The target is a STAS/SEC14 domain-containing protein from Bacteroidota.

Target sequence: MKVSHTWIENNIMIEVQGKLDLKVLLEANAFMLTSPKFDLMSYQIFNFLEVESLDISHNEIKVFSMLQKGTMRWNNSVKIAMVAINPQIINGFGFYFSEMRLAGLECELFGNIDEALHWCTG

Starting minibinder sequence: MSRPEKRRLIARLADALAEEDVDADQFEELFEAIDRYGDNPEAIEEIVAKLDPKIREAFEKVMGE

Here is the predicted structure of the unmutated complex.
Amino acid sequence: MKVSHTWIENNIMIEVQGKLDLKVLLEANAFMLTSPKFDLMSYQIFNFLEVESLDISHNEIKVFSMLQKGTMRWNNSVKIAMVAINPQIINGFGFYFSEMRLAGLECELFGNIDEALHWCTG
Amino acid sequence: MSRPEKRRLIARLADALAEEDVDADQFEELFEAIDRYGDNPEAIEEIVAKLDPKIREAFEKVMGE
């Protein structure tokens, strides 16, 4: 399992290879939240194209969703892009997408990075 | 409590609770207590005292650091 957190100016790209679990998601969230760049952030991109498996329970996806929804109240203009083609990953985040959209956050799924970046910057 | 302090506190609490399988609704109550009552530690402690003991223990540990 490999995880990277890359700043693009004040924005973030999070890339995961291998197993995706709650610990990986919380580490990424902590990296963002503890940075002063969070207050200036316009987008975050979760690149899950190289994720091979999802090991996260329903309660765990609810924890991540609540945390994201709650902390985005502190910066509610952030666009959230997920990049994934594996149906297990896409379906595993169904609750997350529903919760983010119900909270009024811009959250979208893309099949590749270029489309995600275009949407985030456009 | 400043927003950067709230963000750091929430990040540390989430990390402390990551493998404890605590109820997401109770974690949300912890988040809301910190966000809403950050300037009143007694109010936060009263709310936390009613939550899952694992959440209370994590809160006490992180606040003692």

All structures and binding outcomes here are computed predictions, not experimental measurements.

## Trial 1

The binder takes glutamine in place of Arg3, valine in place of Ile10 and leucine in place of Phe31, for a predicted affinity gain. Val10 packs against target Thr71 and Trp74, whereas isoleucine only grazes the target. Leu31 trades phenylalanine's broader contacts for target Leu67, which binder Ala14 and Phe27 now also reach, and Gln3 stays against target Trp74. The smaller side chains may let the helices seat better. All three substitutions carry forward into the incumbent, the best design so far.

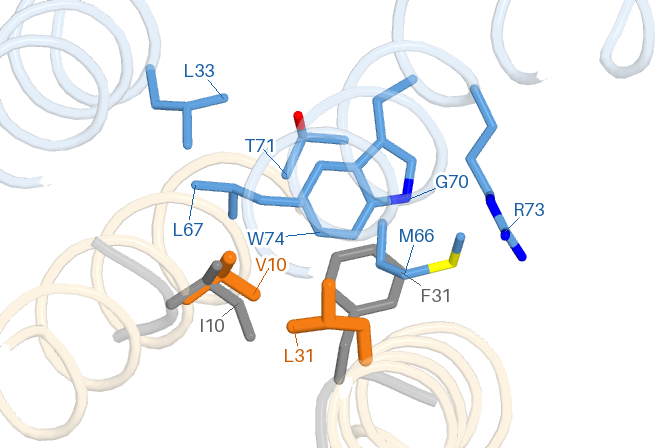
Leucine in place of Phe31 and valine in place of Ile10 near target Leu67, Thr71 and Trp74, with old side chains gray, new ones orange and target residues blue. In every panel, a dashed line is a polar contact in that particular model; a bond that most other predictions lack is treated as absent in the text.

## Trial 2

With glutamine in place of both Arg8 and Phe27, and asparagine in place of Asp35, predicted binding strength shrinks sharply. Gln27 exchanges nonpolar packing against target Val63 and Leu67 for a hydrogen bond to the Val63 backbone. Neutral Asn35 loses the salt bridge to target Arg73. These losses probably outweigh Gln8's closer contact with target Thr34.

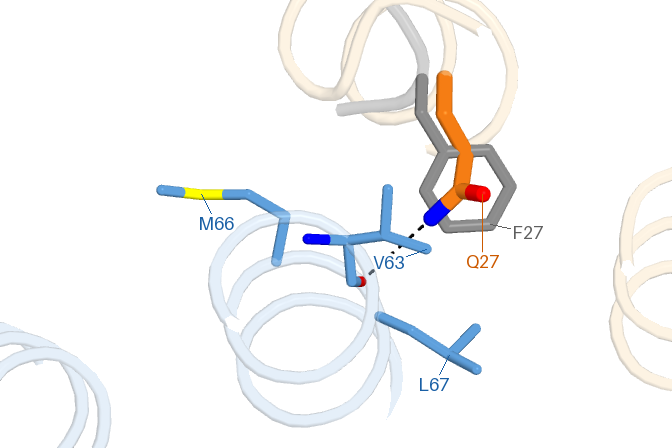
Glutamine in place of Phe27, beside target Val63, Met66 and Leu67.

## Trial 3

Methionine in place of Val10, with serine in place of Ala18, greatly weakens modelled binding. Met10 keeps valine's partners and Ser18 meets target Leu22, but binder Asp35 loses its hydrogen bond to target Trp74. The longer methionine may disturb the fit around that ring.

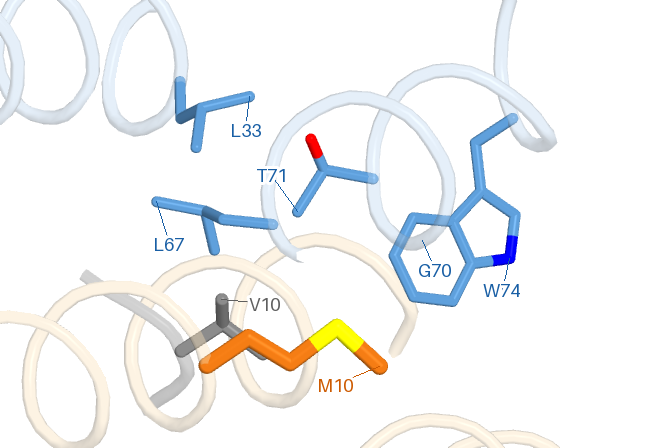
Methionine in place of Val10, near target Thr71 and Trp74.

## Trial 4

Swapping in isoleucine in place of Gln3, histidine in place of Glu19 and leucine in place of Phe27 is expected to leave a much weaker binder. Ile3 retains target Trp74, and His19 gives up only a marginal contact. Leu27 holds target Leu67 but loses Val63, suggesting that nonpolar character alone cannot replace the ring's reach.

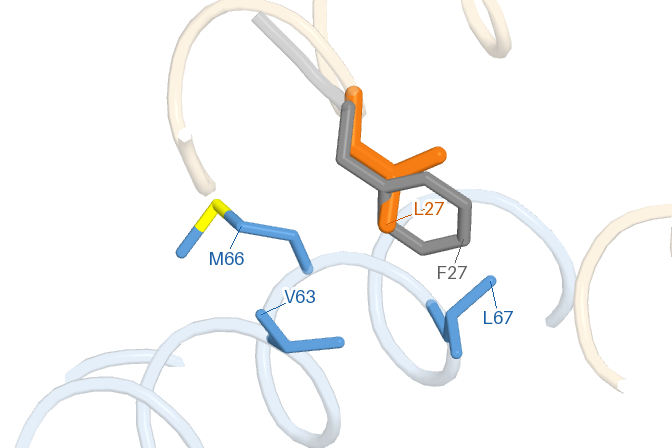
Leucine in place of Phe27, beside target Val63 and Leu67.

## Trial 5

Arginine in place of both Gln3 and Lys6, with isoleucine in place of Val10, brings a large predicted affinity loss. All three still touch target Trp74, but Ile10 loses target Thr71. Across the helix pair, Leu31 and Asp35 stop packing against target Leu67 and Trp74, respectively, so added bulk on the first helix may unseat the second.

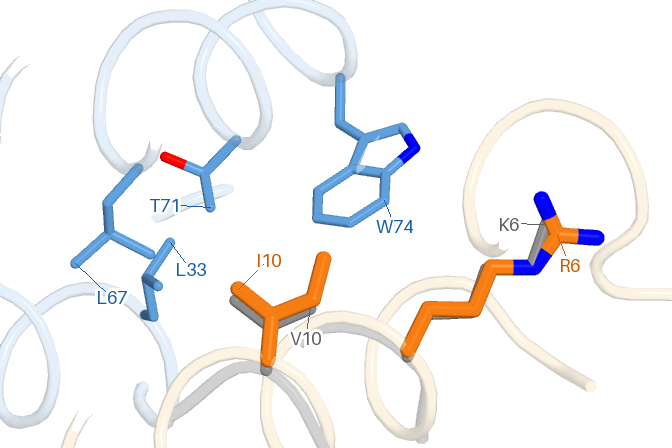
Isoleucine in place of Val10 and arginine in place of Lys6, near target Thr71 and Trp74.

## Trial 6

For the variant with alanine in place of Arg8, aspartate in place of Glu19 and threonine in place of Ala24, computed binding strength falls steeply. Asp19 lies near target Glu60, where like charges may repel, and Thr24 trades target Val63 for Met66. The binder also loses Val22's backbone hydrogen bond to target Asn59, Phe27's contact with target Val63 and Glu28's salt bridge to target Lys69.

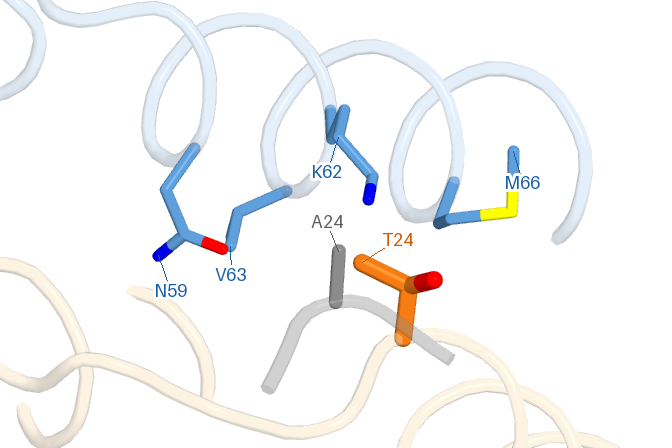
Threonine in place of Ala24, near target Lys62, Val63 and Met66.

## Trial 7

Valine in place of Ala18, methionine in place of Phe27 and glycine in place of Asp35 greatly weaken predicted binding. Val18 gains packing against target Leu22, Lys23 and Leu26. That apparently cannot offset the losses on the second helix, where Met27 only brushes target Leu67 and Gly35 has no side chain to bond with target Arg73 or Trp74.

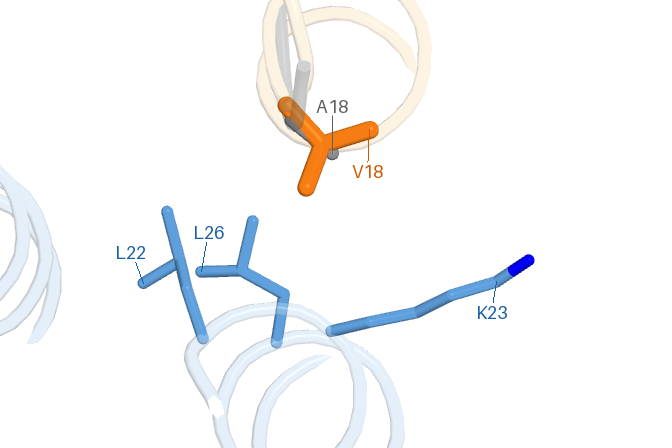
Valine in place of Ala18, beside target Leu22, Lys23 and Leu26.

## Trial 8

Introducing tyrosine in place of Gln3, isoleucine in place of Val10 and glutamate in place of Asp35 leaves a far weaker binder in the prediction. Tyr3 stays on target Trp74, while Ile10 again misses target Thr71. Glu35 keeps the salt bridge to target Arg73 but not the hydrogen bond to Trp74, suggesting that length matters alongside charge.

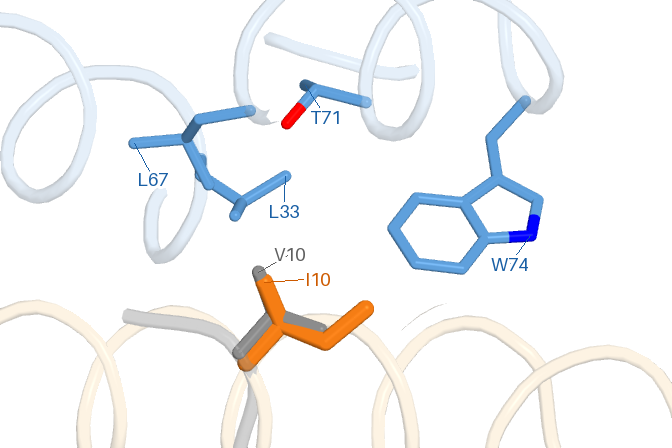
Isoleucine in place of Val10, near target Thr71 and Trp74.

## Trial 9

Methionine in place of Ala18, serine in place of Glu19 and asparagine in place of Asp35 give a predicted affinity loss. Met18 rests against target Lys23 and Leu26, and Ser19 makes no lasting contact. Asn35 preserves the hydrogen bond to target Trp74, leaving the missing salt bridge to Arg73 as a plausible cost.

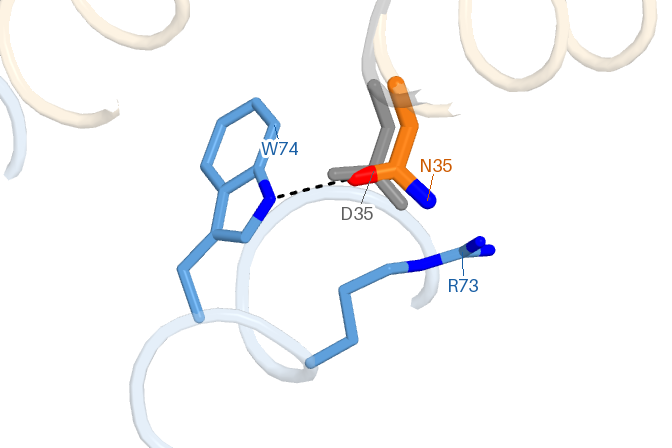
Asparagine in place of Asp35, beside target Arg73 and Trp74.

## Trial 10

With serine in place of Arg8, leucine in place of Val22 and methionine in place of Asp35, modelled binding strength drops sharply. Ser8 has no stable partner, and Leu22 keeps the backbone hydrogen bond to target Asn59, although binder Asp21 loses its own bond there. Met35 lies against target Gly70, Arg73 and Trp74, but such packing seems a poor replacement for aspartate's polar bonds.

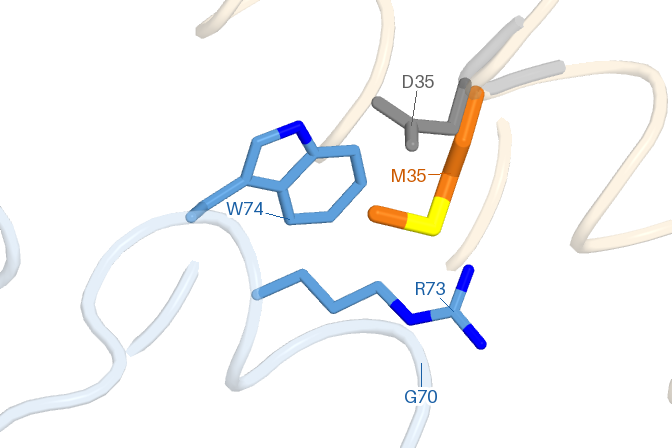
Methionine in place of Asp35, beside target Gly70, Arg73 and Trp74.

## Trial 11

Arginine in place of Asp23, tyrosine in place of Phe27 and proline in place of Asp35 severely weaken predicted binding. The binder cannot be placed reliably, so no new contacts explain the result. Proline removes the charge that pairs with target Arg73 and may distort the second helix.

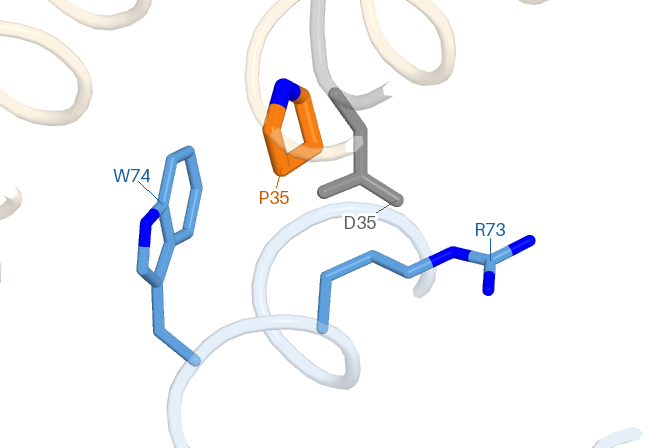
Proline in place of Asp35, with target Arg73 and Trp74.

## Trial 12

Putting leucine in place of Ala14 and arginine in place of Phe27 is expected to leave a much weaker binder. The modelled arrangement is too uncertain to assign contacts. Both original residues meet target Leu67, a nonpolar site that may tolerate extra bulk or a buried charge poorly.

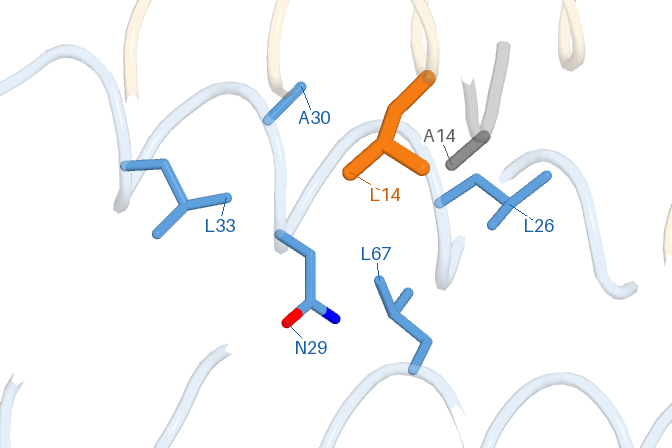
Leucine in place of Ala14, with target Leu26, Leu33 and Leu67.

## Trial 13

Glutamate in place of Gln3, aspartate in place of Ala14 and leucine in place of Pro41 bring a large computed affinity loss. Glu3 retains target Trp74, and Leu41 lies off the interface. Asp14 hydrogen-bonds to target Asn29 but sits against Leu26 and Leu67, where shielding its charge from water probably costs more than the bond returns.

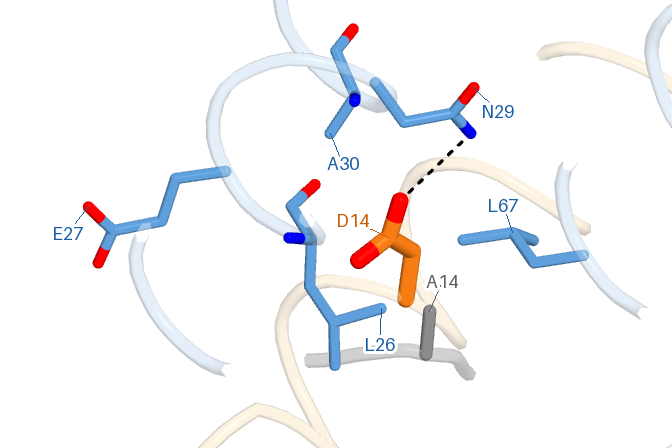
Aspartate in place of Ala14, near target Leu26, Asn29 and Leu67.

## Trial 14

For the variant with proline in place of Ala24 and valine in place of Lys54, predicted binding strength grows. Pro24 adds target Asn59 to alanine's contacts with Lys62 and Val63. Binder Val22 now reaches target Val63, although binder Asp21 loses its hydrogen bond. Proline's rigid ring may steady the start of the second helix. Val54 makes no consistent target contact, but an indirect effect remains possible. This variant becomes the incumbent.

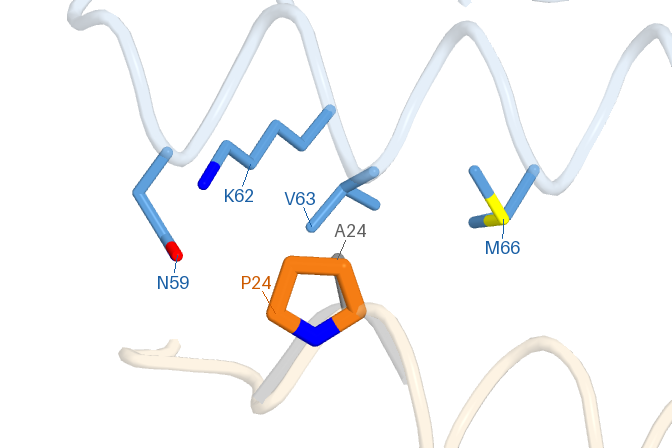
Proline in place of Ala24, beside target Asn59, Lys62 and Val63.

## Trial 15

Aspartate in place of Glu19, with alanine in place of Pro24, weakens modelled binding. Asp19 gains a salt bridge to target Lys23, but Ala24 no longer packs against target Asn59, nor binder Val22 against target Val63. This supports a role for proline without isolating it.

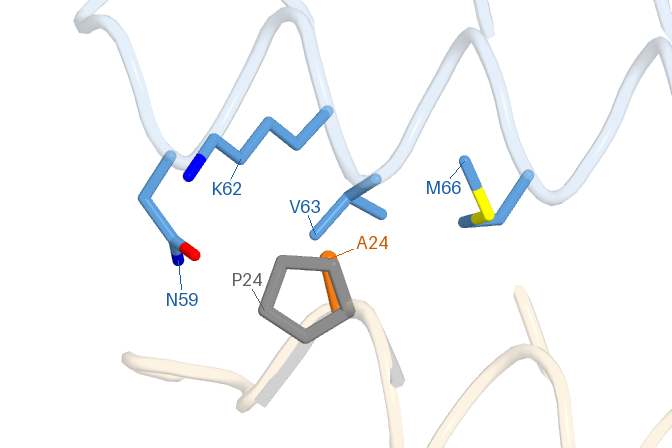
Alanine in place of Pro24, near target Asn59, Lys62 and Val63.

## Trial 16

Swapping in lysine in place of both Arg7 and Ala18 is predicted to leave a weaker binder. Lys18 remains peripheral. Lys7 keeps the salt bridge to target Asp39 but lacks arginine's hydrogen bonds to the backbone of target Leu33 and Ser35, probably because one amine cannot match the branched guanidinium group. Target Arg73 also switches its salt bridge from binder Asp35 to binder Glu32.

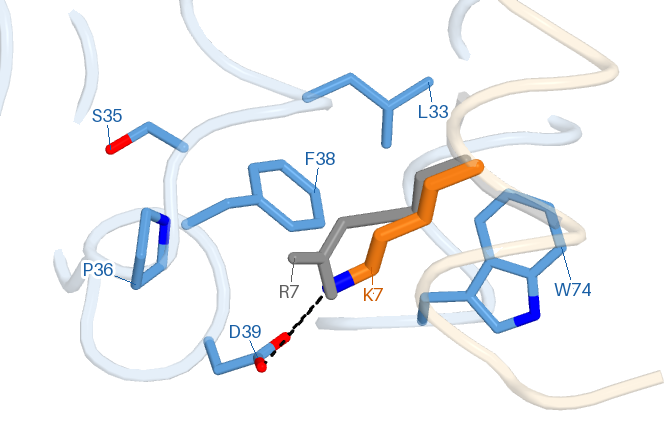
Lysine in place of Arg7, near target Leu33, Ser35 and Asp39.

## Trial 17

Arginine in place of Phe27 and phenylalanine in place of Leu31 give a large predicted affinity loss. No dependable bound structure emerges, as in the earlier trial with Arg27. A charge facing target Val63 and Leu67 is a likely cause, though the larger Phe31 may contribute.

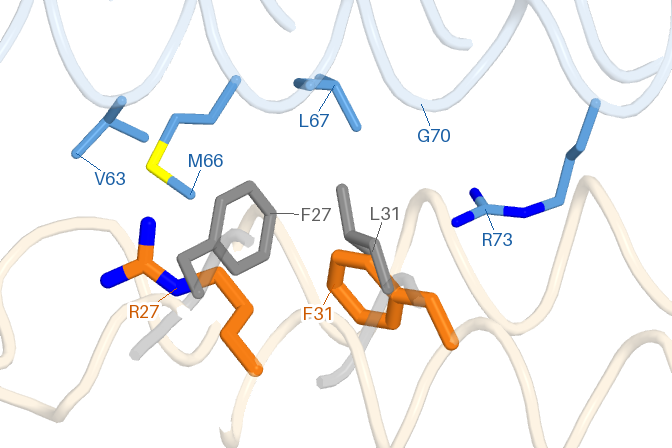
Arginine in place of Phe27 and phenylalanine in place of Leu31, with target Val63, Met66 and Leu67.

## Trial 18

With lysine in place of Arg7, valine in place of Ala14 and leucine in place of Pro41, computed binding strength shrinks greatly. Lys7 loses the backbone hydrogen bonds and target Phe38, Val14 still meets target Leu67, and Leu41 stays clear. The binder shifts, gaining contacts with target Met66 while its Gln3 and Lys6 leave target Trp74. A looser anchor at position 7 or added bulk at 14 could explain the movement.

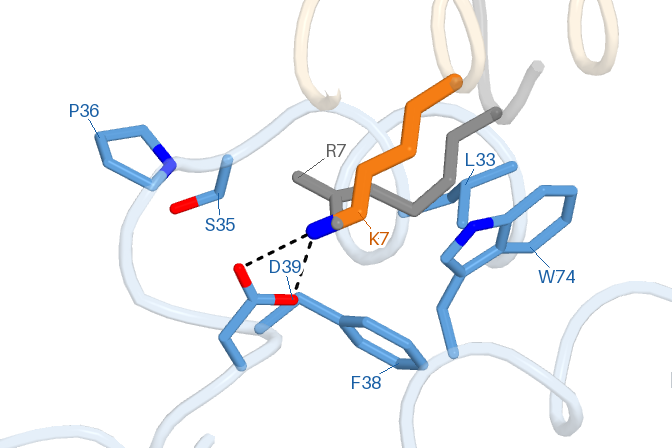
Lysine in place of Arg7, near target Leu33, Phe38, Asp39 and Trp74.

## Final design and target preferences

The best design comes from trial 14 and is predicted to bind far better than the start, from which it differs by Gln3, Val10, Pro24, Leu31 and Val54.

Final sequence: MSQPEKRRLVARLADALAEEDVDPDQFEELLEAIDRYGDNPEAIEEIVAKLDPVIREAFEKVMGE

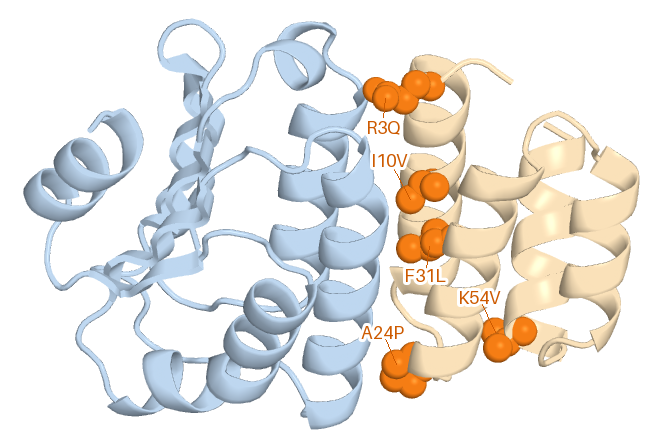
The final complex, with the target pale blue, the binder pale orange and side chains that differ from the start as orange spheres.

Because every trial combines substitutions, preferences at single positions are inferences. The predictions favor a closely fitted nonpolar center on the binder: Phe27 across target Val63 and Leu67, Leu31 and a small Ala14 against target Leu67, and a compact Val10 against target Thr71 and Trp74. They also favor two charged anchors, Arg7 for target Asp39 and the nearby backbone, and Asp35 for target Arg73 and Trp74. At the other end, binder Pro24 and Val22 engage target Asn59 and Val63.

The predictions disfavor variants with larger residues at binder positions 10 or 14, charge at 14 or 27, or any tested replacement of Phe27, Arg7 or Asp35. Even substitutions that preserve an anchor's charge lose hydrogen bonds, and extra packing at position 18 does not rescue the designs that gain it.